# An antibody Fv against ribosomal protein bS6

The target is bS6, a protein of the small ribosomal subunit, from Actinomycetota. The sequence used may represent just one domain.

Target sequence: MTKGGDAVLRQYELMTIHRPELTEGEYQQKVSELSEFLANQGAVNHETDSWGKRRLAYKIDHVSEGYYTVSRFESAPAAVDALRRVLSLADDVLRHKVVRPES

Starting Fv: VH: QVQLVQSGAEVKKPGASVKVSCKASGYTGGLLNIHWVRQAPGQRLEWMGWISDLDDVTKYSQKFQGRVTITRDTSASTAYMELSSLRSEDTAVYYCAGLLIAPDAPLALAYWGQGTLVTVSS VL: DIQMTQSPSTLSASVGDRVTITCRASQSISNHLAWYQQKPGKAPKLLIYDASSLQSGVPSRFSGSGSGTEFTLTISSLQPDDFATYYCQQDYDDYYTFGQGTKVEIK

The two are predicted to dock like this:
Amino acid sequence: MTKGGDAVLRQYELMTIHRPELTEGEYQQKVSELSEFLANQGAVNHETDSWGKRRLAYKIDHVSEGYYTVSRFESAPAAVDALRRVLSLADDVLRHKVVRPES
Amino acid sequence: QVQLVQSGAEVKKPGASVKVSCKASGYTGGLLNIHWVRQAPGQRLEWMGWISDLDDVTKYSQKFQGRVTITRDTSASTAYMELSSLRSEDTAVYYCAGLLIAPDAPLALAYWGQGTLVTVSS
Amino acid sequence: DIQMTQSPSTLSASVGDRVTITCRASQSISNHLAWYQQKPGKAPKLLIYDASSLQSGVPSRFSGSGSGTEFTLTISSLQPDDFATYYCQQDYDDYYTFGQGTKVEIK
């Protein structure tokens, strides 16, 4: 553990599932907003893979489809904490999951 | 390539419980939902239930509801199936199967463990 | 619960034959159907998903069709490697119910 904390970046992977009622344009705007949020939190090497609207493996909140997005980035843990809070409050996010990928 | 490796064969007495493990490896950038499917000798495949990698939601076949518990240990990349109150009719090969949620992956059980024979006898 | 019924239960065929296996659902499942092949002592192998999509590495002699309540697996020219048991499986209602299987035997 590094004293001072700011220099230690960790690799994270985020999956989000957005509500299917969004139009494609609305969804892409939400993805752009997420990317901007992460950059403002100091995340680097951010890559986003939008899978589009897909069938869910099970129903969530009575819907059977959703927009899948996978983001990979490097950040301090504090940025991930802020991210989780924002996503938990977003009405158009059905689910999100942040993991540290195994290397 | 996703690989699923199961724990070894077990012999149990009626009334006991069994817990079979399924260790997953070889996938990146996705979610791997684990299903459990059994097959008694000479019989059809029976789906038992599954656990979501996304949020740990489980679904169980009505036949096994109340006797089966599916769990996972994220730090070990391992899912478990525990079946309680065993009877001789529970003698079967138990498979874990993986549904990978990823751009090029089918929404179907594309990856299978090697199977675990559970024998229930007095 | 959604019931999946396969026909026939057993089918005898020769190498080169066109083989057709039917799967019926007790209610509409849209295209949420997969087909699996299983040989004795082995785990099942995915062949077809979403009713008609061919899984990677599966020979093109296998094809799937159907939607709603009636589905068909076709092997256009049966090969020696294709003698096995075939299962359909639905995933429409979050419960992944299998059919009872169809055994394809050498004539």

The site combines a face of strands with an adjoining loop that carries A57, Y58 and K59. The strands present nonpolar and aromatic surface at M15, W51 and Y68, and positive charges at R54, R55, R95 and K97.

Binder residues are labelled VH or VL, and unlabelled residues belong to the target. Numbering runs sequentially along each chain, without an antibody scheme. All structures and effects on binding described here are computed, and none is measured. Each variant is built on and compared with the baseline, the best design so far, and its replacements are kept only if it improves on that design.

## The Y58 loop and neighbouring strands

The first variant is VH A102→V / VL D94→L. The alanine, in CDR-H3, grazes W51, while the CDR-L3 aspartate rests against Y58 and hydrogen-bonds to the K59 backbone. The pair seems to diminish predicted affinity. Valine contacts W51 and takes over a backbone hydrogen bond to R54 from VH P103, and VH L31 loses touch with K97. Leucine keeps the Y58 contact, but its side chain cannot bond to K59. Either replacement could be responsible.

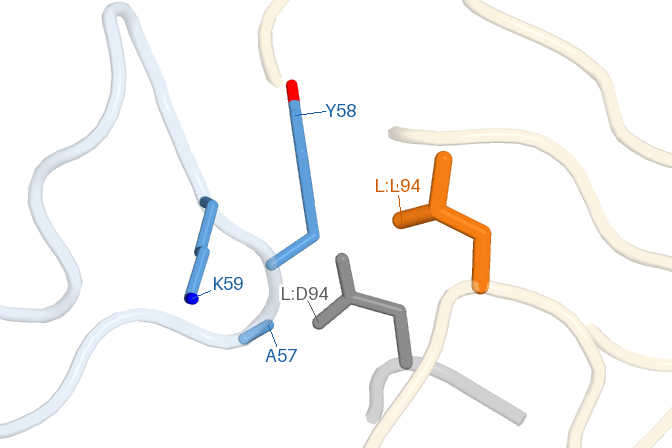
VL D94→L beside target A57, Y58 and K59, with the old side chain gray, the new one orange and target residues blue. Throughout, dashed lines are the polar contacts of just the one model drawn; a bond that most other predictions lack is treated as absent in the text.

VH D55→R reverses the charge of a CDR-H2 residue that hydrogen-bonds to Y58 and forms a salt bridge with R95. This variant probably binds the target far worse, according to the prediction. It yields no reliable bound structure, but a likely cause is that a long, positive side chain now faces R95 where a short, complementary one fitted.

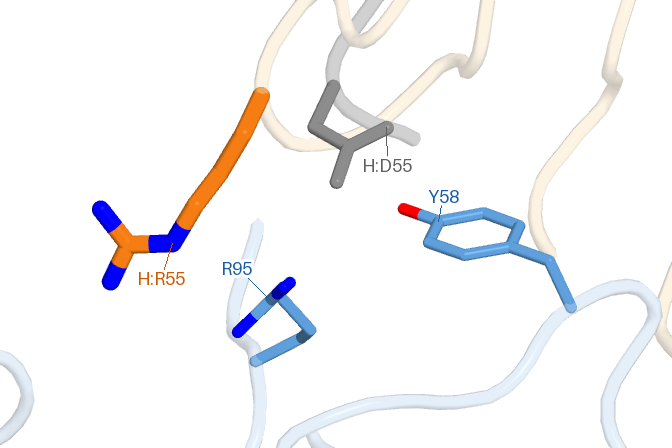
VH D55→R with target Y58 and R95.

In CDR-H1, VH G30→D / VH L31→M replaces a glycine that skims E13 and a leucine lying against M15 and K97. The modelled grip is about as tight as before. Aspartate finds no lasting partner, and methionine keeps both of the leucine's contacts, suggesting that this patch accepts either nonpolar side chain.

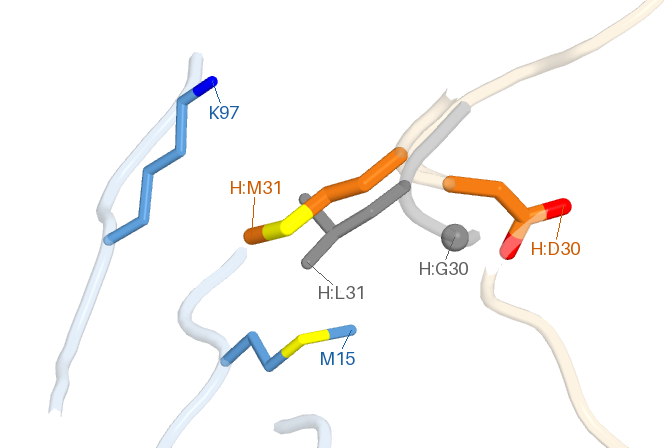
VH G30→D / VH L31→M with target M15 and K97.

VH I101→K / VL Y96→W alters a CDR-H3 isoleucine seated against A57 and Y68, and a CDR-L3 tyrosine that hydrogen-bonds to the A57 backbone. Predicted binding goes down sharply. Neither new side chain can be placed with confidence. Burying a lysine's charge against nonpolar surface is plausibly costly, although the bulk of tryptophan may also contribute.

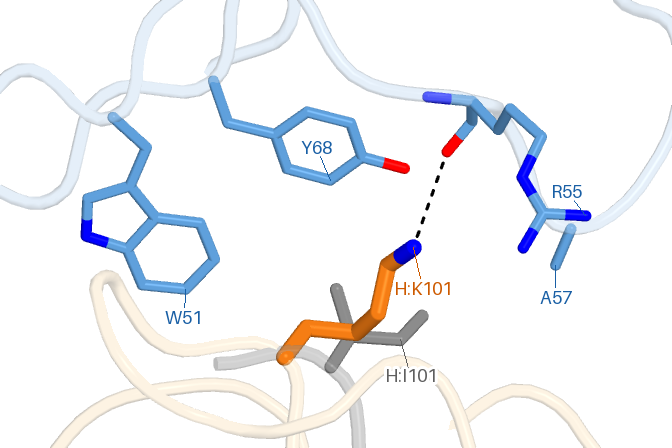
VH I101→K with target W51, R55, A57 and Y68.

VL D94→E lengthens by one carbon the acid that touches Y58 and bonds to the K59 backbone. Modelled in complex with the target, the variant is seemingly no different as a binder. Glutamate preserves both interactions, so the loop appears to leave room for it. The contact of VH L31 with K97 and the hydrogen bond from VH S52 to Y58 lapse without evident net cost.

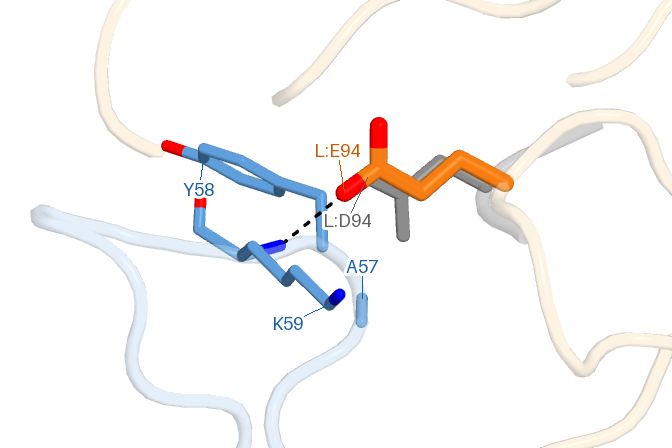
VL D94→E with target A57, Y58 and K59.

VH D55→G / VL Y96→L replaces the aspartate linking Y58 and R95, along with the tyrosine bonded to A57. The computed result is a loss of binding relative to the baseline. Neither new residue holds a contact. VH S52 leaves Y58 and the contacts around K97 rearrange, while VH D56 picks up a salt bridge to R95. A neighbouring acid apparently cannot make up for everything removed.

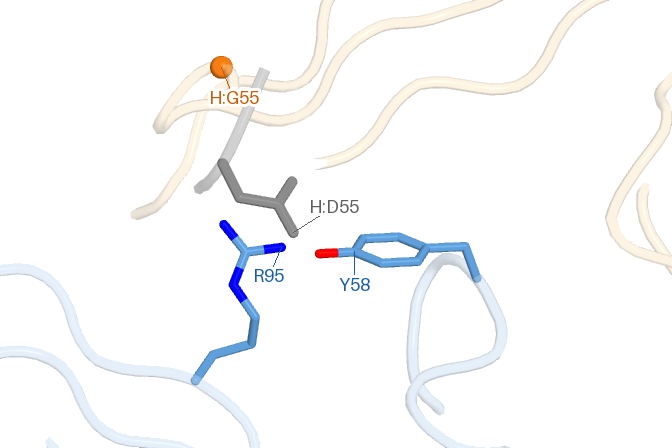
VH D55→G with target Y58 and R95.

VL D94→Q / VL Y96→V changes the two CDR-L3 residues that bond to the target backbone, at K59 and A57 respectively. The combination seems to leave predicted affinity intact. Glutamine still leans on Y58 and valine has no stable contact. Both backbone bonds disappear, as do the VH S52 bond to Y58 and the VH L54 contact with K97. These interactions look dispensable, which points to VH D55→G as the likelier cause of the preceding loss.

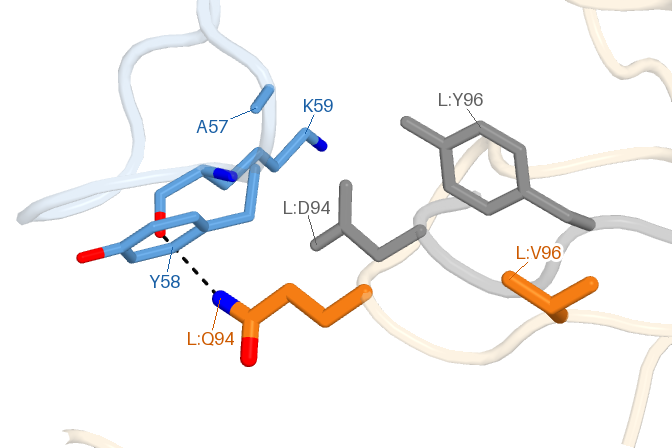
VL D94→Q / VL Y96→V with target A57, Y58 and K59.

VH S52→L / VH D55→N changes two hydrogen-bond partners of Y58. The serine also sits against that tyrosine, and the aspartate pairs with R95. The variant is predicted to bind much worse, and its bound arrangement is uncertain. Asparagine cannot form a salt bridge, and leucine may crowd Y58, but the two effects cannot be separated.

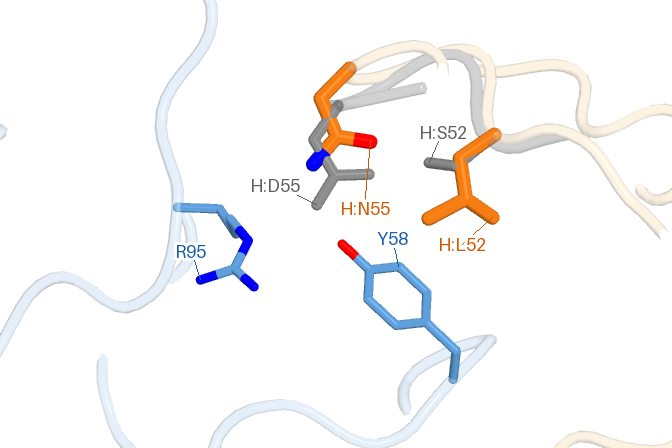
VH S52→L / VH D55→N with target Y58 and R95.

## The stretch from W51 to Y58

VH P103→I / VL D91→E replaces a CDR-H3 proline, which touches W51 and bonds through its backbone to R54, and a CDR-L3 aspartate salt-bridged to R55. The expected grip on the target is looser than before. With no dependable model of the complex, contacts cannot explain this. Both replacements broadly preserve chemical character, so shape or reach may be at fault.

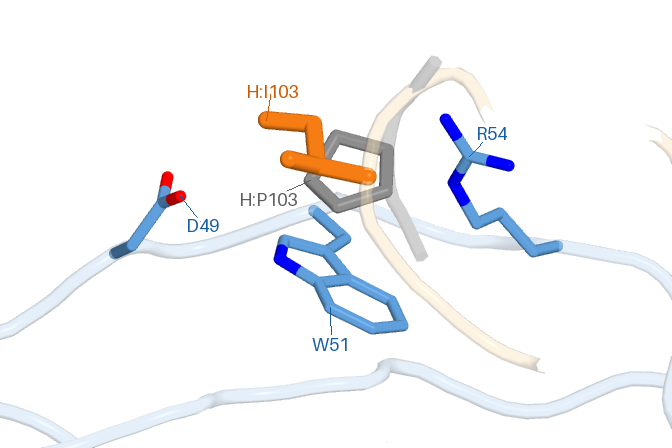
VH P103→I with target D49, W51 and R54.

VH P103→S / VL D91→Q puts neutral, polar residues at the same positions, facing W51 and R54 in one case and R55 in the other. Predicted binding stays about where it is. Serine retains both proline interactions, glutamine only brushes R55, and VH L31 slips off K97. Neither the proline ring nor this salt bridge seems essential, perhaps because VL D50 still supplies R55 with a countercharge.

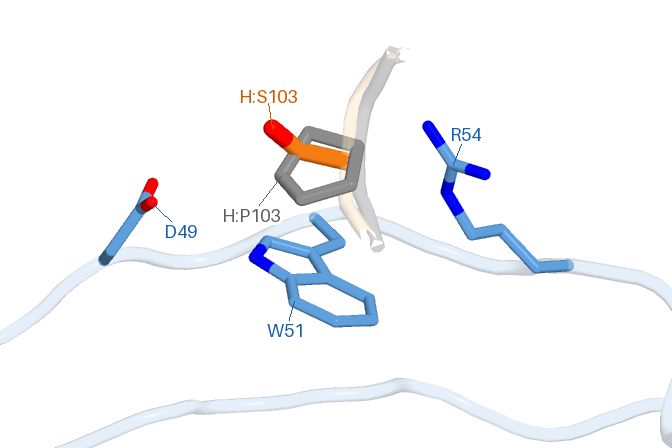
VH P103→S with target D49, W51 and R54.

VL Y96→F removes the hydroxyl from the tyrosine that bonds to the A57 backbone. In the modelled complex, this variant appears about as strong a binder as the baseline. Phenylalanine makes no persistent contact. Together with the earlier valine variant, this suggests that the bond adds little.

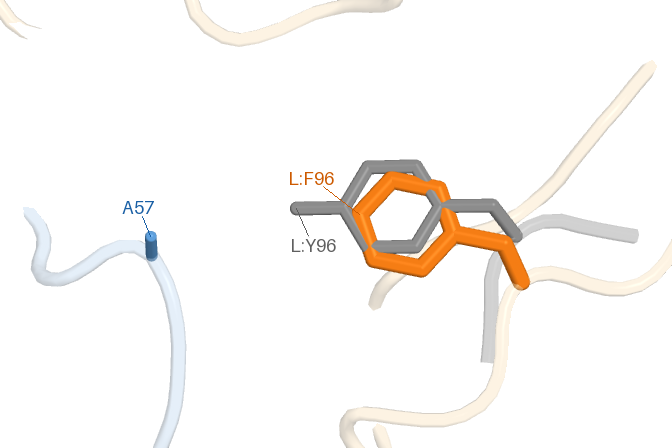
VL Y96→F with target A57.

VH V57→L enlarges a CDR-H2 residue that has no consistent contact with the target. The result is a predicted gain in binding, and the variant becomes the baseline. Leucine reaches Y58, adding to the surface that VH W50 and VH S52 already present to it. Covering more of the aromatic ring is the likely benefit, even though VH L31 and VH L54 both lose contact with K97.

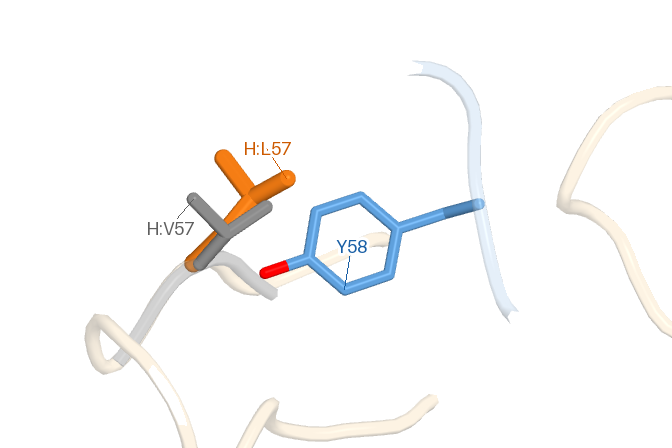
VH V57→L with target Y58.

VH S52→R / VL D91→F puts large side chains in place of the serine against Y58 and the aspartate paired with R55. This seems to diminish predicted affinity greatly, and no trustworthy bound geometry emerges. Both variants that enlarge VH S52 fare badly, which fits a cramped position, and arginine could also repel R95. Each has a second replacement, however, and here phenylalanine may be a poor neighbour for R55.

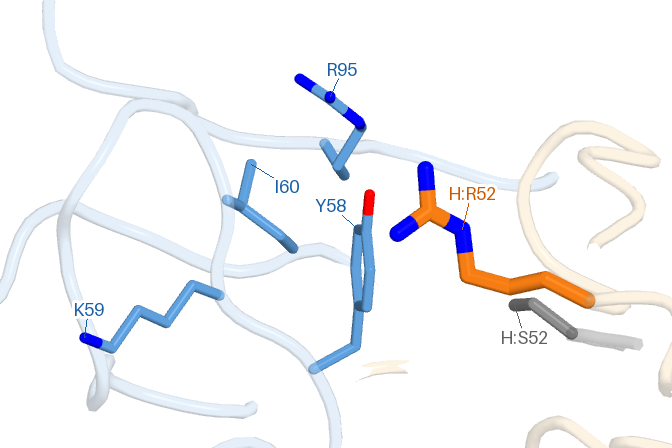
VH S52→R with target Y58, K59, I60 and R95.

Within CDR-H3, VH P103→R / VH L107→Y replaces the proline, which in this baseline only contacts W51, and a leucine lying across R55 and A57. The variant probably binds better, by the prediction, and both replacements join VH L57 in the baseline. Arginine lies along D49 and W51, forms a salt bridge with D49, hydrogen-bonds to the S50 backbone and bonds through its own backbone to R54. Tyrosine touches R55 but not A57.

Elsewhere, VH W50 gains contact with A57 and VL D91 gains a backbone bond to R55, while VH S52 leaves Y58 and VH I101 leaves A57. The arginine's network is the most plausible source of the gain, although this pair does not isolate it.

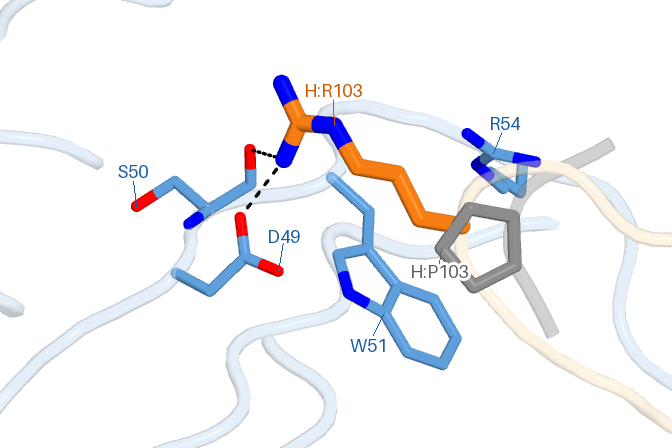
VH P103→R with target D49, S50, W51 and R54.

## The strand face around M15, R95 and D49

VH L31→Q / VL Y92→F changes the leucine resting on M15 and a CDR-L3 tyrosine at the fringe of R55. The computed grip is looser than the baseline's. Glutamine makes only glancing contact with M15, A57 and Y68, while phenylalanine stays as peripheral as the tyrosine, and VH I101 regains A57. Lost nonpolar contact with M15 is the likelier cause, consistent with the earlier tolerance of methionine in place of VH L31.

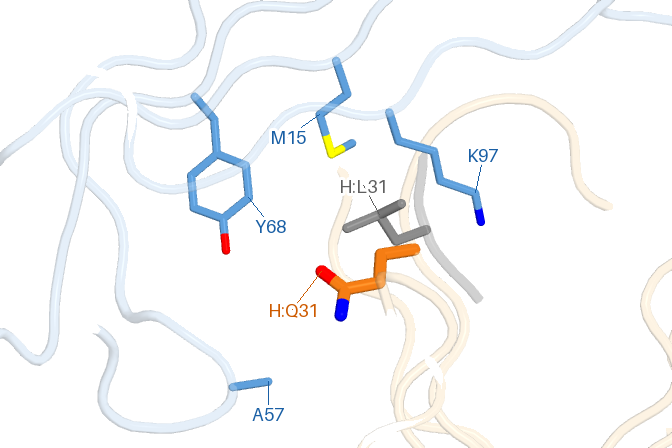
VH L31→Q with target M15, A57, Y68 and K97.

VH L54→F / VH R103→K replaces a CDR-H2 leucine against R95 and the arginine engaging D49, S50, W51 and R54. Predicted binding goes down. Phenylalanine spreads across R95, H96 and K97, and lysine keeps everything except the bond to the S50 backbone. Arginine's branched head may serve D49 and S50 together better than a single amine can, or the aromatic ring may fit poorly despite touching more residues.

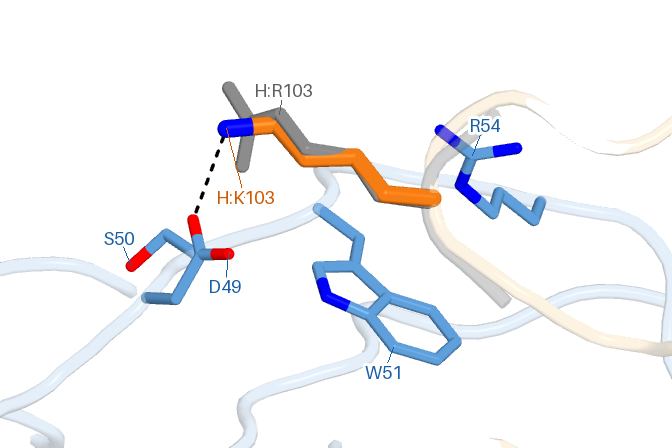
VH R103→K with target D49, S50, W51 and R54.

## The partners of R55 and Y58

VH D55→G / VL H32→S shrinks the aspartate that engages Y58 and R95, and a CDR-L1 histidine that lies against R55 and hydrogen-bonds to it. Modelled with the target, the variant is seemingly a much weaker binder. Glycine holds neither partner, and serine keeps the bond to R55 without the packing. Contacts also shift around K97, and VH T28 reaches target P101. Both variants containing VH D55→G lose ground, which again implicates the aspartate, and reduced cover for R55 may add to the cost.

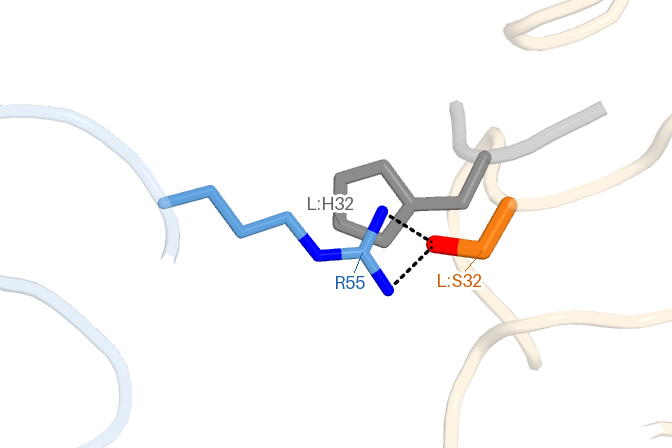
VL H32→S with target R55.

VH L57→T / VH Y107→L puts a smaller, more polar residue in place of the leucine on Y58, and returns the tyrosine on R55 to its original leucine. The computed result is a gain in binding over the baseline, and both replacements are kept. Threonine still contacts Y58, and leucine again spans R55 and A57. VH S52 recovers both interactions with Y58 and VH L31 regains K97, while the VH W50 contact with A57 and the VL D91 backbone bond to R55 are lost. The smaller side chains may let the target loop seat more comfortably, but neither can be credited alone.

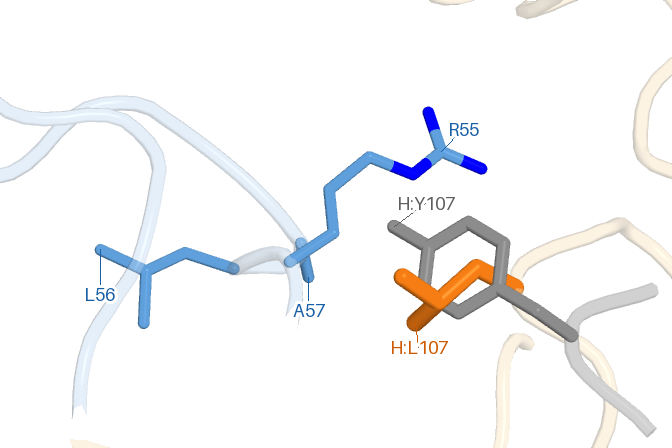
VH Y107→L with target R55, L56 and A57.

## The interface as a whole

This last variant is the best overall and is predicted to bind far better than the starting Fv. Its net changes are VH V57→T / VH P103→R, with VL unaltered.

Final Fv: VH: QVQLVQSGAEVKKPGASVKVSCKASGYTGGLLNIHWVRQAPGQRLEWMGWISDLDDTTKYSQKFQGRVTITRDTSASTAYMELSSLRSEDTAVYYCAGLLIARDAPLALAYWGQGTLVTVSS VL: DIQMTQSPSTLSASVGDRVTITCRASQSISNHLAWYQQKPGKAPKLLIYDASSLQSGVPSRFSGSGSGTEFTLTISSLQPDDFATYYCQQDYDDYYTFGQGTKVEIK

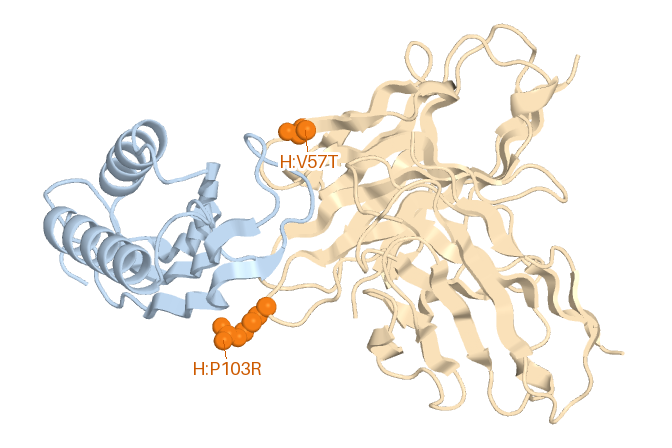
The final complex, with the target pale blue, the binder pale orange and the side chains of VH V57→T / VH P103→R as orange spheres.

The predictions favor a binder that surrounds Y58 and matches the charges on either side of it. In CDR-H2, that means keeping VH D55 to engage both Y58 and R95, with aromatic VH W50 and small VH S52 beside the ring. VH position 57 benefits from a side chain that contacts Y58, as leucine and threonine both do.

In CDR-H3, they favor VH R103, whose long side chain lies against W51 and reaches D49 and the S50 backbone, although the evidence comes from paired replacements. Nonpolar residues suit the surfaces under VH I101 (W51, A57 and Y68), VH L107 (R55 and A57) and, in CDR-H1, VH L31 (M15). VL H32 and VL D50 hold R55, and VH D53 pairs with K97, though no variant tests those two acids or VH W50.

CDR-L3 appears more forgiving: the side-chain hydrogen bonds of VL D94 and VL Y96, and the charge of VL D91, are each lost in some variant without a predicted penalty. The clearest change to avoid is a positive charge in place of VH D55. Paired replacements also argue against neutralizing that aspartate, enlarging VH S52, shrinking VL H32, or putting charged or polar side chains in place of VH I101 and VH L31.